Student: The target is the DUF5640 domain-containing protein from Bacteroides thetaiotaomicron.

Target sequence: MSNSIGGCSSDDDDWMDLDSKHLVGTWSTGTEGTHKYLKFENDGTGYYALLNGASFLTNYLFTYEISGDNINIEITYSDDGNKLKGQKKVWECLFSKDILKIKNGSEDGTYKRVE

Starting minibinder: DLEELIKAFKKVLKRLMAVLKALSNDDDDDDELLDILEDLVEELEELYRKIRRKSKDSKNEKVRQVIFEYFLMKELVREFRRRRRRRRRR

Folding the sequences together gives this model.
Amino acid sequence: MSNSIGGCSSDDDDWMDLDSKHLVGTWSTGTEGTHKYLKFENDGTGYYALLNGASFLTNYLFTYEISGDNINIEITYSDDGNKLKGQKKVWECLFSKDILKIKNGSEDGTYKRVE
Amino acid sequence: DLEELIKAFKKVLKRLMAVLKALSNDDDDDDELLDILEDLVEELEELYRKIRRKSKDSKNEKVRQVIFEYFLMKELVREFRRRRRRRRRR
């Protein structure tokens, strides 16, 4: 078996490989209570917001790179005086057309594509 | 000049989110808060348009954040109006 076959060990029946074309867009865990939003841009930048109801709790910009089943990010700006700038995170994911599961970190959750 | 517009945008956004939170916690419609919400939405939209016209640097992080915050505000207001319409039909 070649290295080209062994690149991914995810469950092929329900999930697909991460790919930047399908990742681009806006994703949300919901609209009530504590809820989260992610936006991925096609230029390798993105946005994250954590809200409680209508209150922003955390809000930052990042750059990202896909590595296997992971999204590697670096925070580039936060409006709290850039206290988050420079932080790096690795999000371990399960991915499909309309579902993005982030399995770890404070940004964890099941995100659905926003229309 | 752009910095002043961004400061104004953030100030109006903060007020708008506070009004939206107050309306969401109260099951009865408050006509004055509803009027204030509409005024703030219009003011924020005007500030957003001015920021977009003056932004010549696509790498400006504050402008990128304004764009994201404006989009989220629109989504939250749209959802509030949907839920309010459902309540009124009862």

All structures and binding effects here are computed rather than measured.

In the first trial, could mutating the binder's glutamate 61 to alanine and glutamate 79 to lysine weaken the interaction?

Tutor: Yes, it likely does. In the binder's third helix, Glu61 rests against target Leu61, Thr76 and Tyr77, whereas the shorter alanine reaches only Tyr77. Binder position 79 also loses a faint touch on target Thr31. Either mutation could be responsible. The parent sequence, meaning the best design so far, stays unchanged.

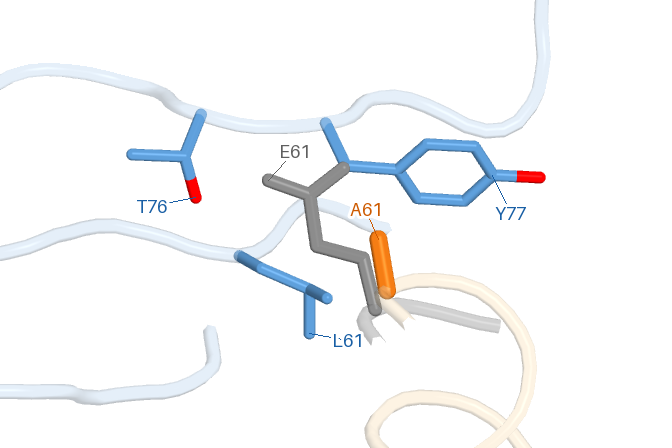
Glutamate 61 to alanine, with the old side chain gray, the new one orange, and target Leu61, Thr76 and Tyr77 blue. Only one of the repeated predictions is pictured each time, with dashes for its possible hydrogen bonds; the discussion ignores those that don't recur across predictions.

Student: Does changing leucine 20 to glycine and arginine 64 to lysine hurt binding?

Tutor: Yes, predicted binding suffers badly. In the parent sequence, first-helix Leu20 touches target Ala54, while Arg64 forms a salt bridge with target Asp43 and lies against Thr45 and Tyr47. The variant cannot be placed reliably. Glycine may loosen the helix, and lysine may not reproduce arginine's reach.

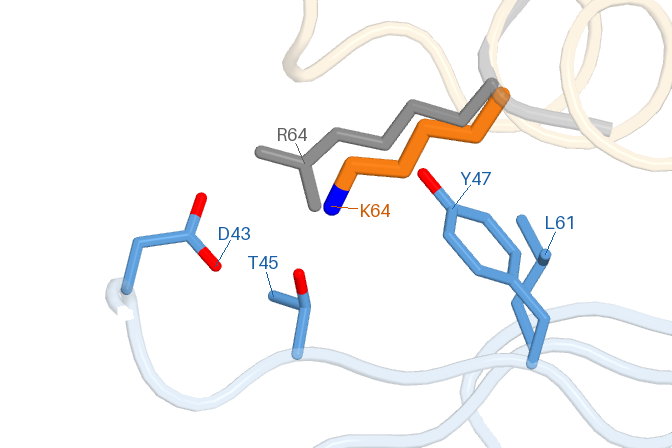
Arginine 64 to lysine, overlaid on the parent pose, near target Asp43, Thr45, Tyr47 and Leu61.

Student: Do phenylalanine 68 to leucine and arginine 83 to lysine impair binding?

Tutor: Yes, modelled binding is impaired. Binder Phe68 lies across target Tyr37, Lys39, Tyr47, Tyr48 and Ala49, and binder Arg83 pairs with target Glu32. Leucine may cover that surface less well than a flat ring, but the variant's placement is too uncertain to tell.

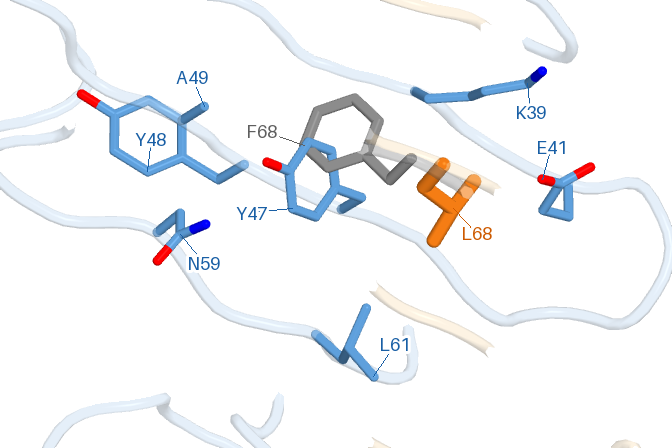
Phenylalanine 68 to leucine, with target residues including Lys39, Tyr47, Tyr48 and Ala49.

Student: Could leucine 72 to valine and leucine 76 to glutamate weaken the interaction?

Tutor: Unlikely; they should strengthen it. Binder Val72 keeps target Tyr37 and Phe56 and adds Leu51. Where binder Leu76 only grazes the surface, Glu76 hydrogen-bonds to target His35 and Tyr37 and leans on Leu51. Binder Leu13 also gains target Phe56. A carboxylate plausibly suits those hydrogen-bond donors, though neither mutation is tested alone. Both enter the parent sequence.

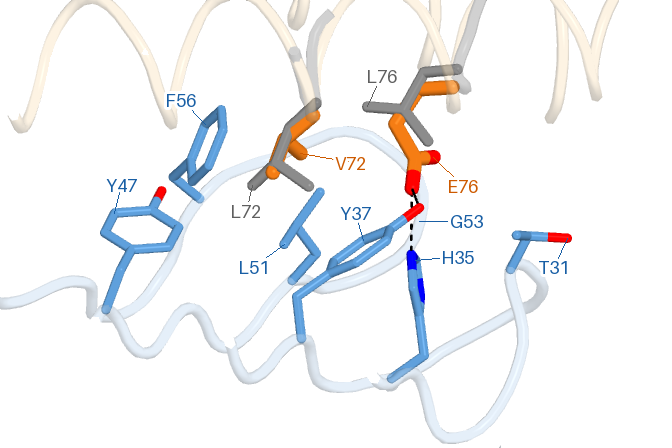
Leucine 72 to valine and leucine 76 to glutamate, near target His35, Tyr37, Leu51 and Phe56.

Student: Does mutating phenylalanine 68 to methionine and glutamate 69 to alanine hurt binding?

Tutor: Yes, it is predicted to hurt. Binder Met68 retains the ring's contacts with target Lys39 and Tyr47 and adds Glu41. Ala69 loses the glutamate's hydrogen bond to target Asn59 and most of its contact with Phe56. Those losses, or the missing ring, may outweigh removing a negative charge near target Asp79.

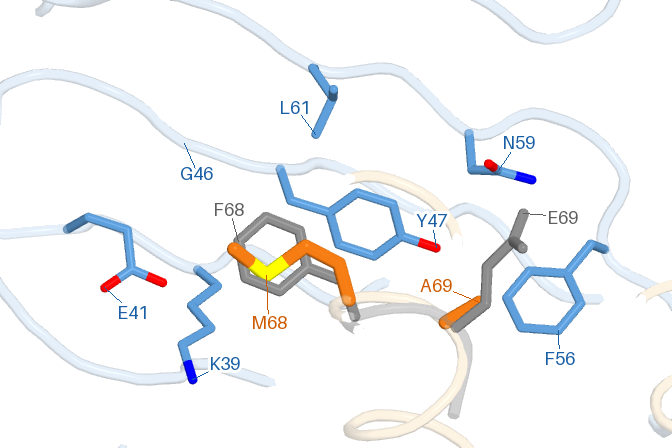
Phenylalanine 68 to methionine and glutamate 69 to alanine, near target Lys39, Glu41, Tyr47, Phe56 and Asn59.

Student: Do lysine 10 to methionine and lysine 62 to histidine impair binding?

Tutor: Yes, computed binding falls sharply. The parent's Lys10 forms a salt bridge with target Asp79, and its Lys62 lies against target Tyr77. Methionine cannot make that bridge, but with no dependable structure for the variant, the cause stays open.

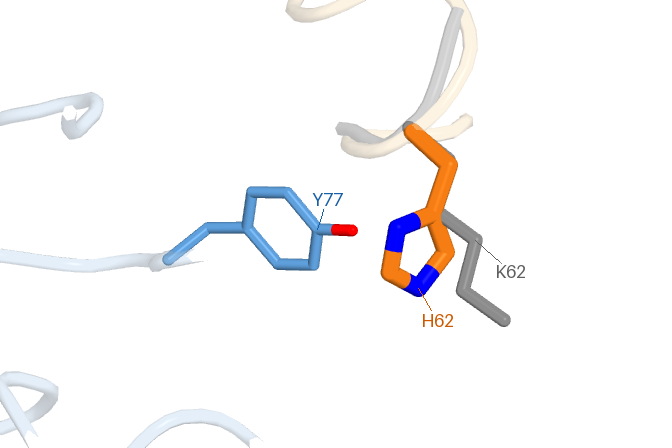
Lysine 62 to histidine, overlaid on the parent pose, beside target Tyr77.

Student: Could glutamate 76 to alanine and arginine 83 to phenylalanine weaken the interaction?

Tutor: Yes, it is expected to weaken greatly. Binder Glu76 hydrogen-bonds to target His35 and Tyr37, while binder Arg83 hydrogen-bonds to target Thr31 and touches Glu32. Neither new side chain can make those bonds, which may be why no convincing arrangement emerges.

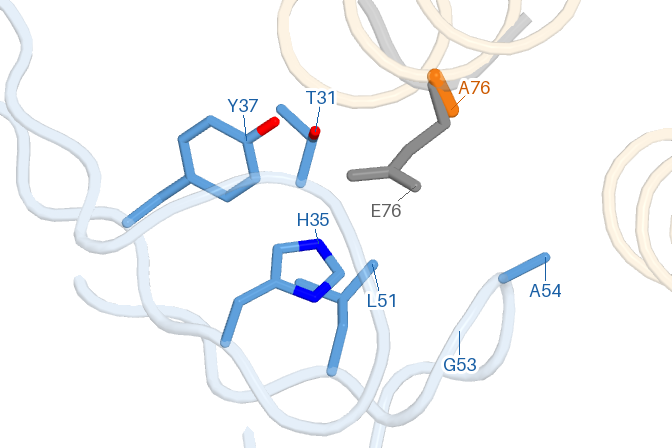
Glutamate 76 to alanine, near target Thr31, His35, Tyr37 and Leu51.

Student: Does changing glutamate 61 to proline and phenylalanine 71 to glutamate hurt binding?

Tutor: No, it is predicted to help. Binder Phe71 simply rests on target Thr26, whereas Glu71 also hydrogen-bonds to it and forms a salt bridge with target Lys39. Binder Pro61 keeps target Tyr77 but loses Leu61. Elsewhere, binder Glu76 gains target Thr31, and binder Arg64 stops packing against target Thr45. The new charge pair is a plausible explanation, though proline may contribute. Both mutations carry forward.

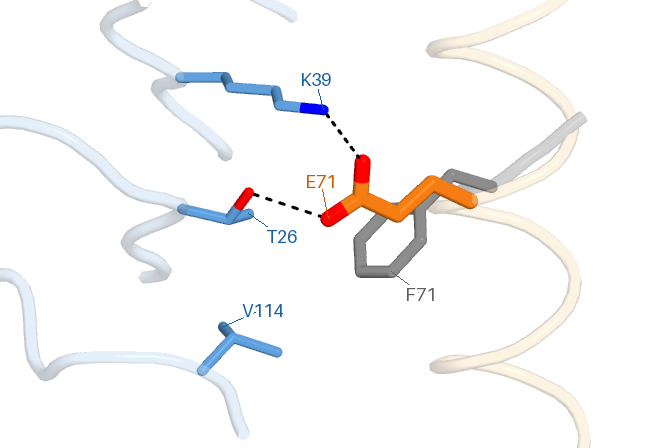
Phenylalanine 71 to glutamate, with target Thr26, Lys39 and Val114.

Student: Does methionine 17 to alanine impair binding?

Tutor: No, modelled binding improves. In the binder's first helix, Met17 touches target Ala54, while alanine touches Ser55 too. Binder Leu20 and Met73 now meet Ala54 as binder Lys21 leaves it. The binder's Glu76 trades target Thr31 for Leu51, and its Gln65 loses target Tyr47. The smaller side chain probably lets the helix settle against the target's loop. Ala17 joins the parent sequence.

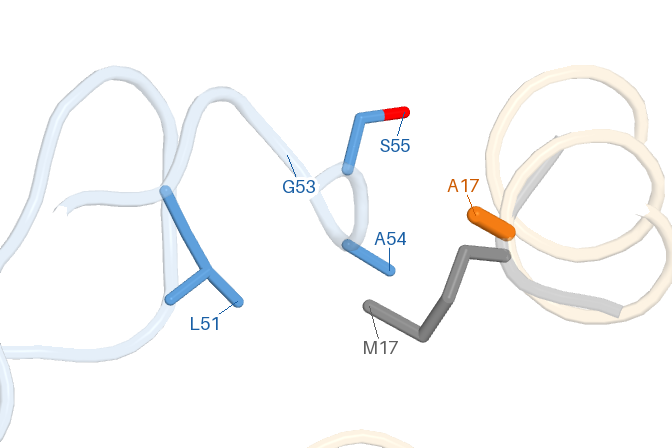
Methionine 17 to alanine, with target Leu51, Gly53, Ala54 and Ser55.

Student: Could proline 61 to aspartate and arginine 64 to glutamine weaken the interaction?

Tutor: Unlikely; it should stay similar. Binder Asp61 keeps target Tyr77 and adds Leu61. Gln64 swaps the arginine's hydrogen bond to target Thr45 for one to Tyr47, and also touches Leu61. It looks like an even exchange, and the parent sequence stands.

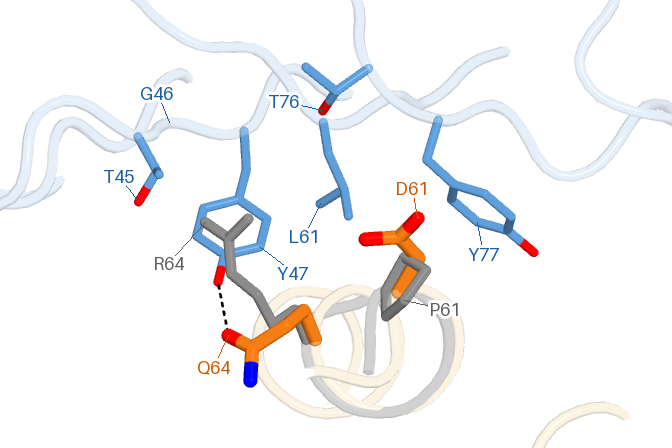
Proline 61 to aspartate and arginine 64 to glutamine, near target Thr45, Tyr47, Leu61 and Tyr77.

Student: Does proline 61 to aspartate hurt binding when paired with glutamate 79 to valine?

Tutor: No, predicted binding is essentially unchanged. Binder Asp61 again adds target Leu61, and Val79 touches target Thr31 as the glutamate does, suggesting that this contact needs no charge. Neither mutation is kept.

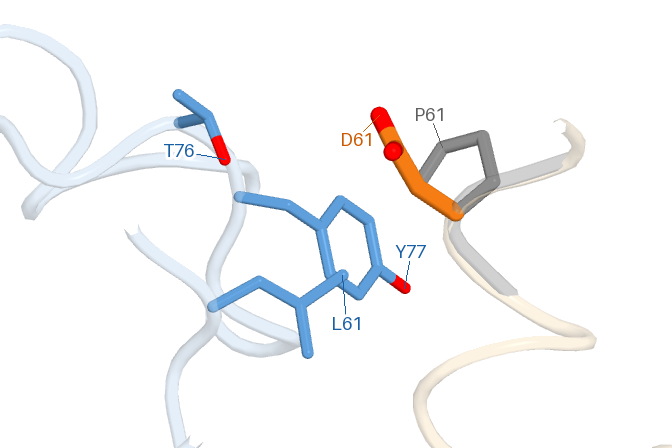
Proline 61 to aspartate, with target Leu61, Thr76 and Tyr77.

Student: Does lysine 10 to glutamate impair binding?

Tutor: No; computed binding is left intact. The salt bridge to target Asp79 disappears, and binder Glu10 finds no lasting partner. The bridge therefore seems dispensable here, making its loss a doubtful explanation for the earlier trial with methionine. The parent sequence retains lysine.

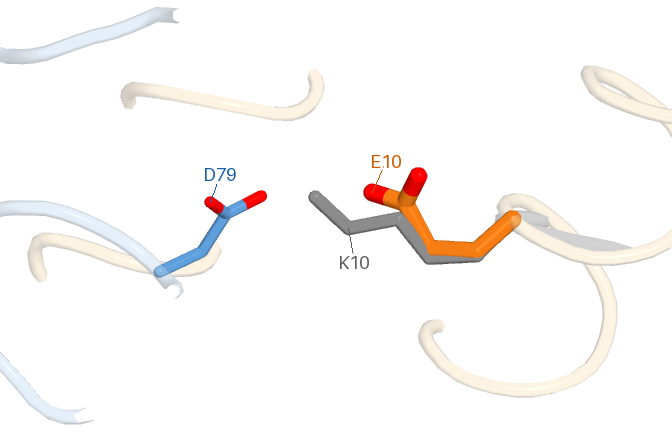
Lysine 10 to glutamate, with target Asp79.

Student: Could arginine 64 to glycine and arginine 83 to lysine weaken the interaction?

Tutor: Yes, the predicted loss is large, and the binder sits differently. Gly64 lacks the arginine's hydrogen bond to target Thr45 and only brushes Tyr47 and Phe56. Binder Lys83 keeps neither the hydrogen bond to target Thr31 nor the salt bridge to Glu32. The arginines may hold the third helix in position, or glycine may destabilize it.

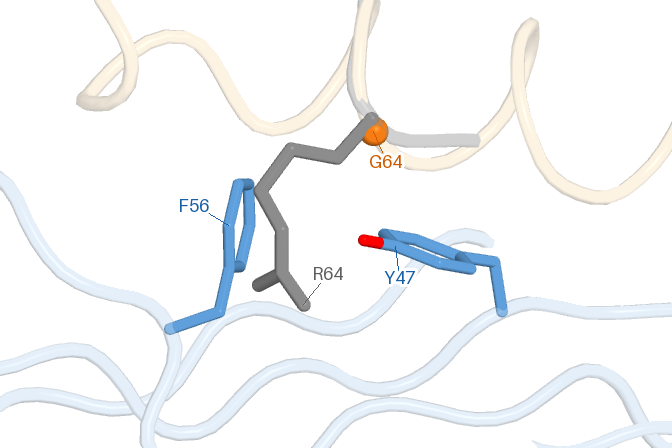
Arginine 64 to glycine, with the parent binder overlaid on the variant's pose, near target Tyr47 and Phe56.

Student: Do lysine 10 to leucine and methionine 73 to phenylalanine hurt binding?

Tutor: Yes, they are expected to. The binder loses Lys10's bridge to target Asp79 and Met73's contact with target Ala54, and neither replacement engages steadily. Since the bridge seems dispensable, suspicion falls on the rigid ring at 73, although leucine could have its own cost.

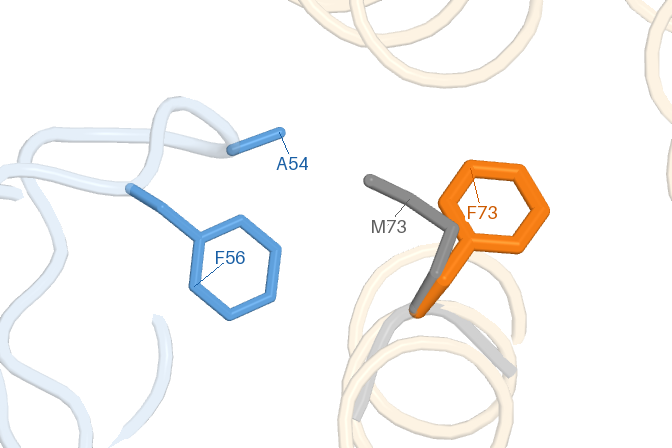
Methionine 73 to phenylalanine, with target Ala54 and Phe56.

Student: Does valine 72 to tryptophan impair binding?

Tutor: Yes, modelled binding is severely impaired. Tryptophan touches target Tyr37, Leu51 and Phe56 just as valine does. However, binder Ala17 leaves target Ser55, binder Glu69 loses its hydrogen bond to target Asn59, and binder Glu71 no longer lies against target Lys39. The bulky ring probably props the surrounding interface apart.

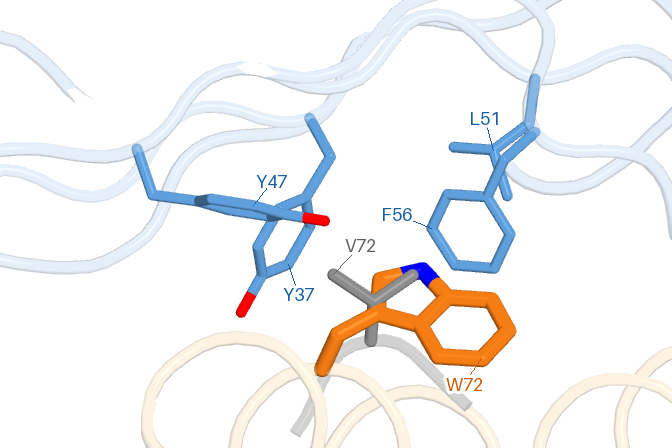
Valine 72 to tryptophan, with target Tyr37, Tyr47, Leu51 and Phe56.

Student: Could lysine 62 to histidine and glutamine 65 to glutamate weaken the interaction?

Tutor: Unlikely; it should remain about the same. Both positions stay against target Tyr77 and now hydrogen-bond to it, and binder Glu65 also bonds to target Asn59. Glu65 replaces binder Glu69 as the negative charge near target Asp79. The new bonds may merely repay the cost of taking polar groups out of water. Neither mutation is adopted.

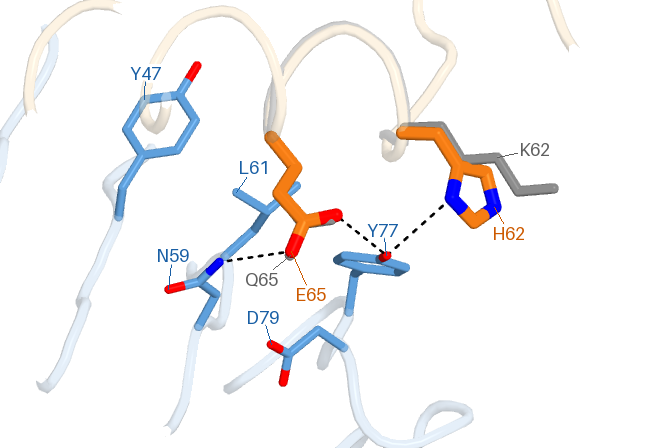
Lysine 62 to histidine and glutamine 65 to glutamate, near target Asn59, Tyr77 and Asp79.

Student: Does mutating glutamate 75 to proline and glutamate 76 to alanine hurt binding?

Tutor: Yes, predicted binding declines. Binder position 75 lets go of target Tyr37 and Val114, and position 76 loses its contacts, including the hydrogen bonds to target His35 and Tyr37. Binder Glu71, Glu79 and Arg83 lose contacts too, as might happen if proline distorts the middle of the helix.

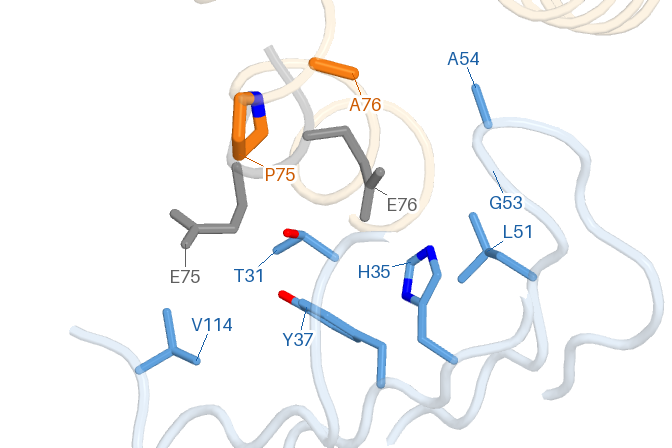
Glutamate 75 to proline and glutamate 76 to alanine, near target His35, Tyr37, Leu51 and Val114.

Student: Do proline 61 to phenylalanine and glutamate 79 to valine impair binding?

Tutor: No; binding is expected to hold steady. Binder Phe61 reaches target Leu61 and Thr76 as well as Tyr77, binder Gln65 gains target Leu61, and Val79 keeps target Thr31. Extra contact at this end of the helix apparently buys little, so the parent sequence stays.

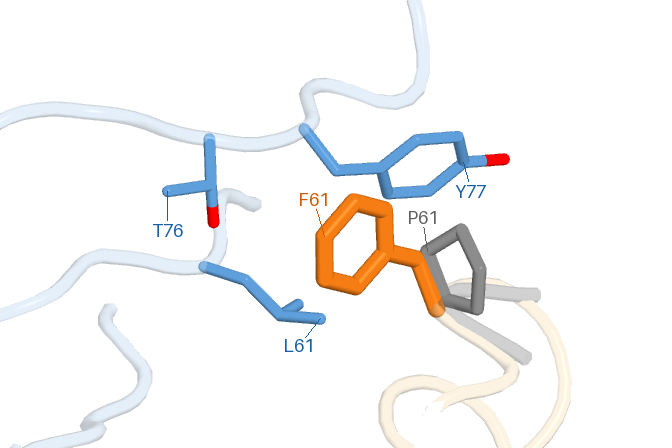
Proline 61 to phenylalanine, with target Leu61, Thr76 and Tyr77.

Student: Could glutamine 65 to methionine and glutamate 76 to alanine weaken the interaction?

Tutor: Unlikely; the prediction is similar. Binder Met65 keeps target Asn59 and Tyr77, leaves Asp79, and adds Tyr47, Tyr60 and Leu61. Ala76 gives up the hydrogen bonds to target His35 and Tyr37, and binder Leu20 and Glu75 lose their contacts. Methionine's broader packing may offset those losses. Neither mutation carries forward.

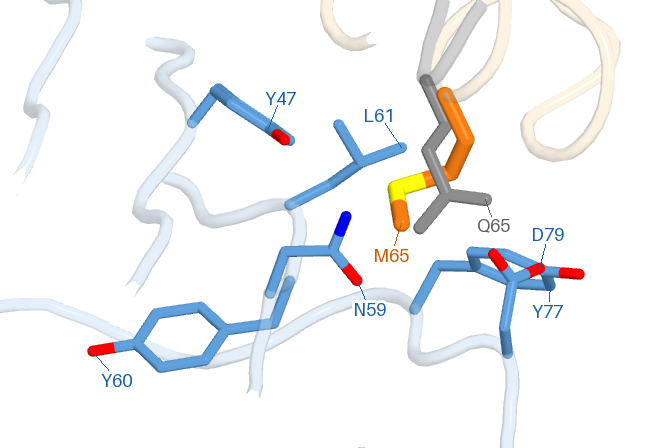
Glutamine 65 to methionine, near target Tyr47, Asn59, Tyr60, Leu61 and Tyr77.

Student: Which design is best overall?

Tutor: The one combining methionine 17 to alanine, glutamate 61 to proline, phenylalanine 71 to glutamate, leucine 72 to valine and leucine 76 to glutamate. It is predicted to bind far better than the starting design, with a confidently modelled interface.

Final sequence: DLEELIKAFKKVLKRLAAVLKALSNDDDDDDELLDILEDLVEELEELYRKIRRKSKDSKNPKVRQVIFEYEVMKEEVREFRRRRRRRRRR

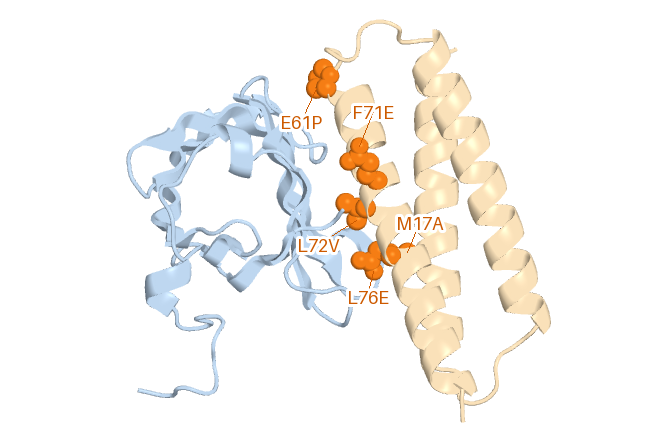
The final complex, with the target pale blue, the binder pale orange, and side chains that differ from the start as orange spheres.

Student: What does this target want from a binder?

Tutor: The predictions favor a helix laid across the target's strands, with a hydrophobic center and polar partners alongside. At the center, they favor an aromatic ring at binder position 68, against target Lys39 and Tyr47, and a compact valine at 72, against target Tyr37, Leu51 and Phe56. Glutamate appears to suit 71, facing target Thr26 and Lys39, and 76, facing target His35 and Tyr37. Arginine at 83 seems worth keeping for target Thr31 and Glu32, as does a hydrogen-bonding side chain at 64. Most of these preferences rest on paired mutations, whereas the benefit of a small residue at 17, beside target Ala54 and Ser55, shows up on its own.

Binder positions 61 and 79 accept some variety, and the salt bridge from 10 looks optional. The predictions argue against tryptophan at 72 and, less directly, against phenylalanine at 73, proline at 75, and glycine at 20 or 64.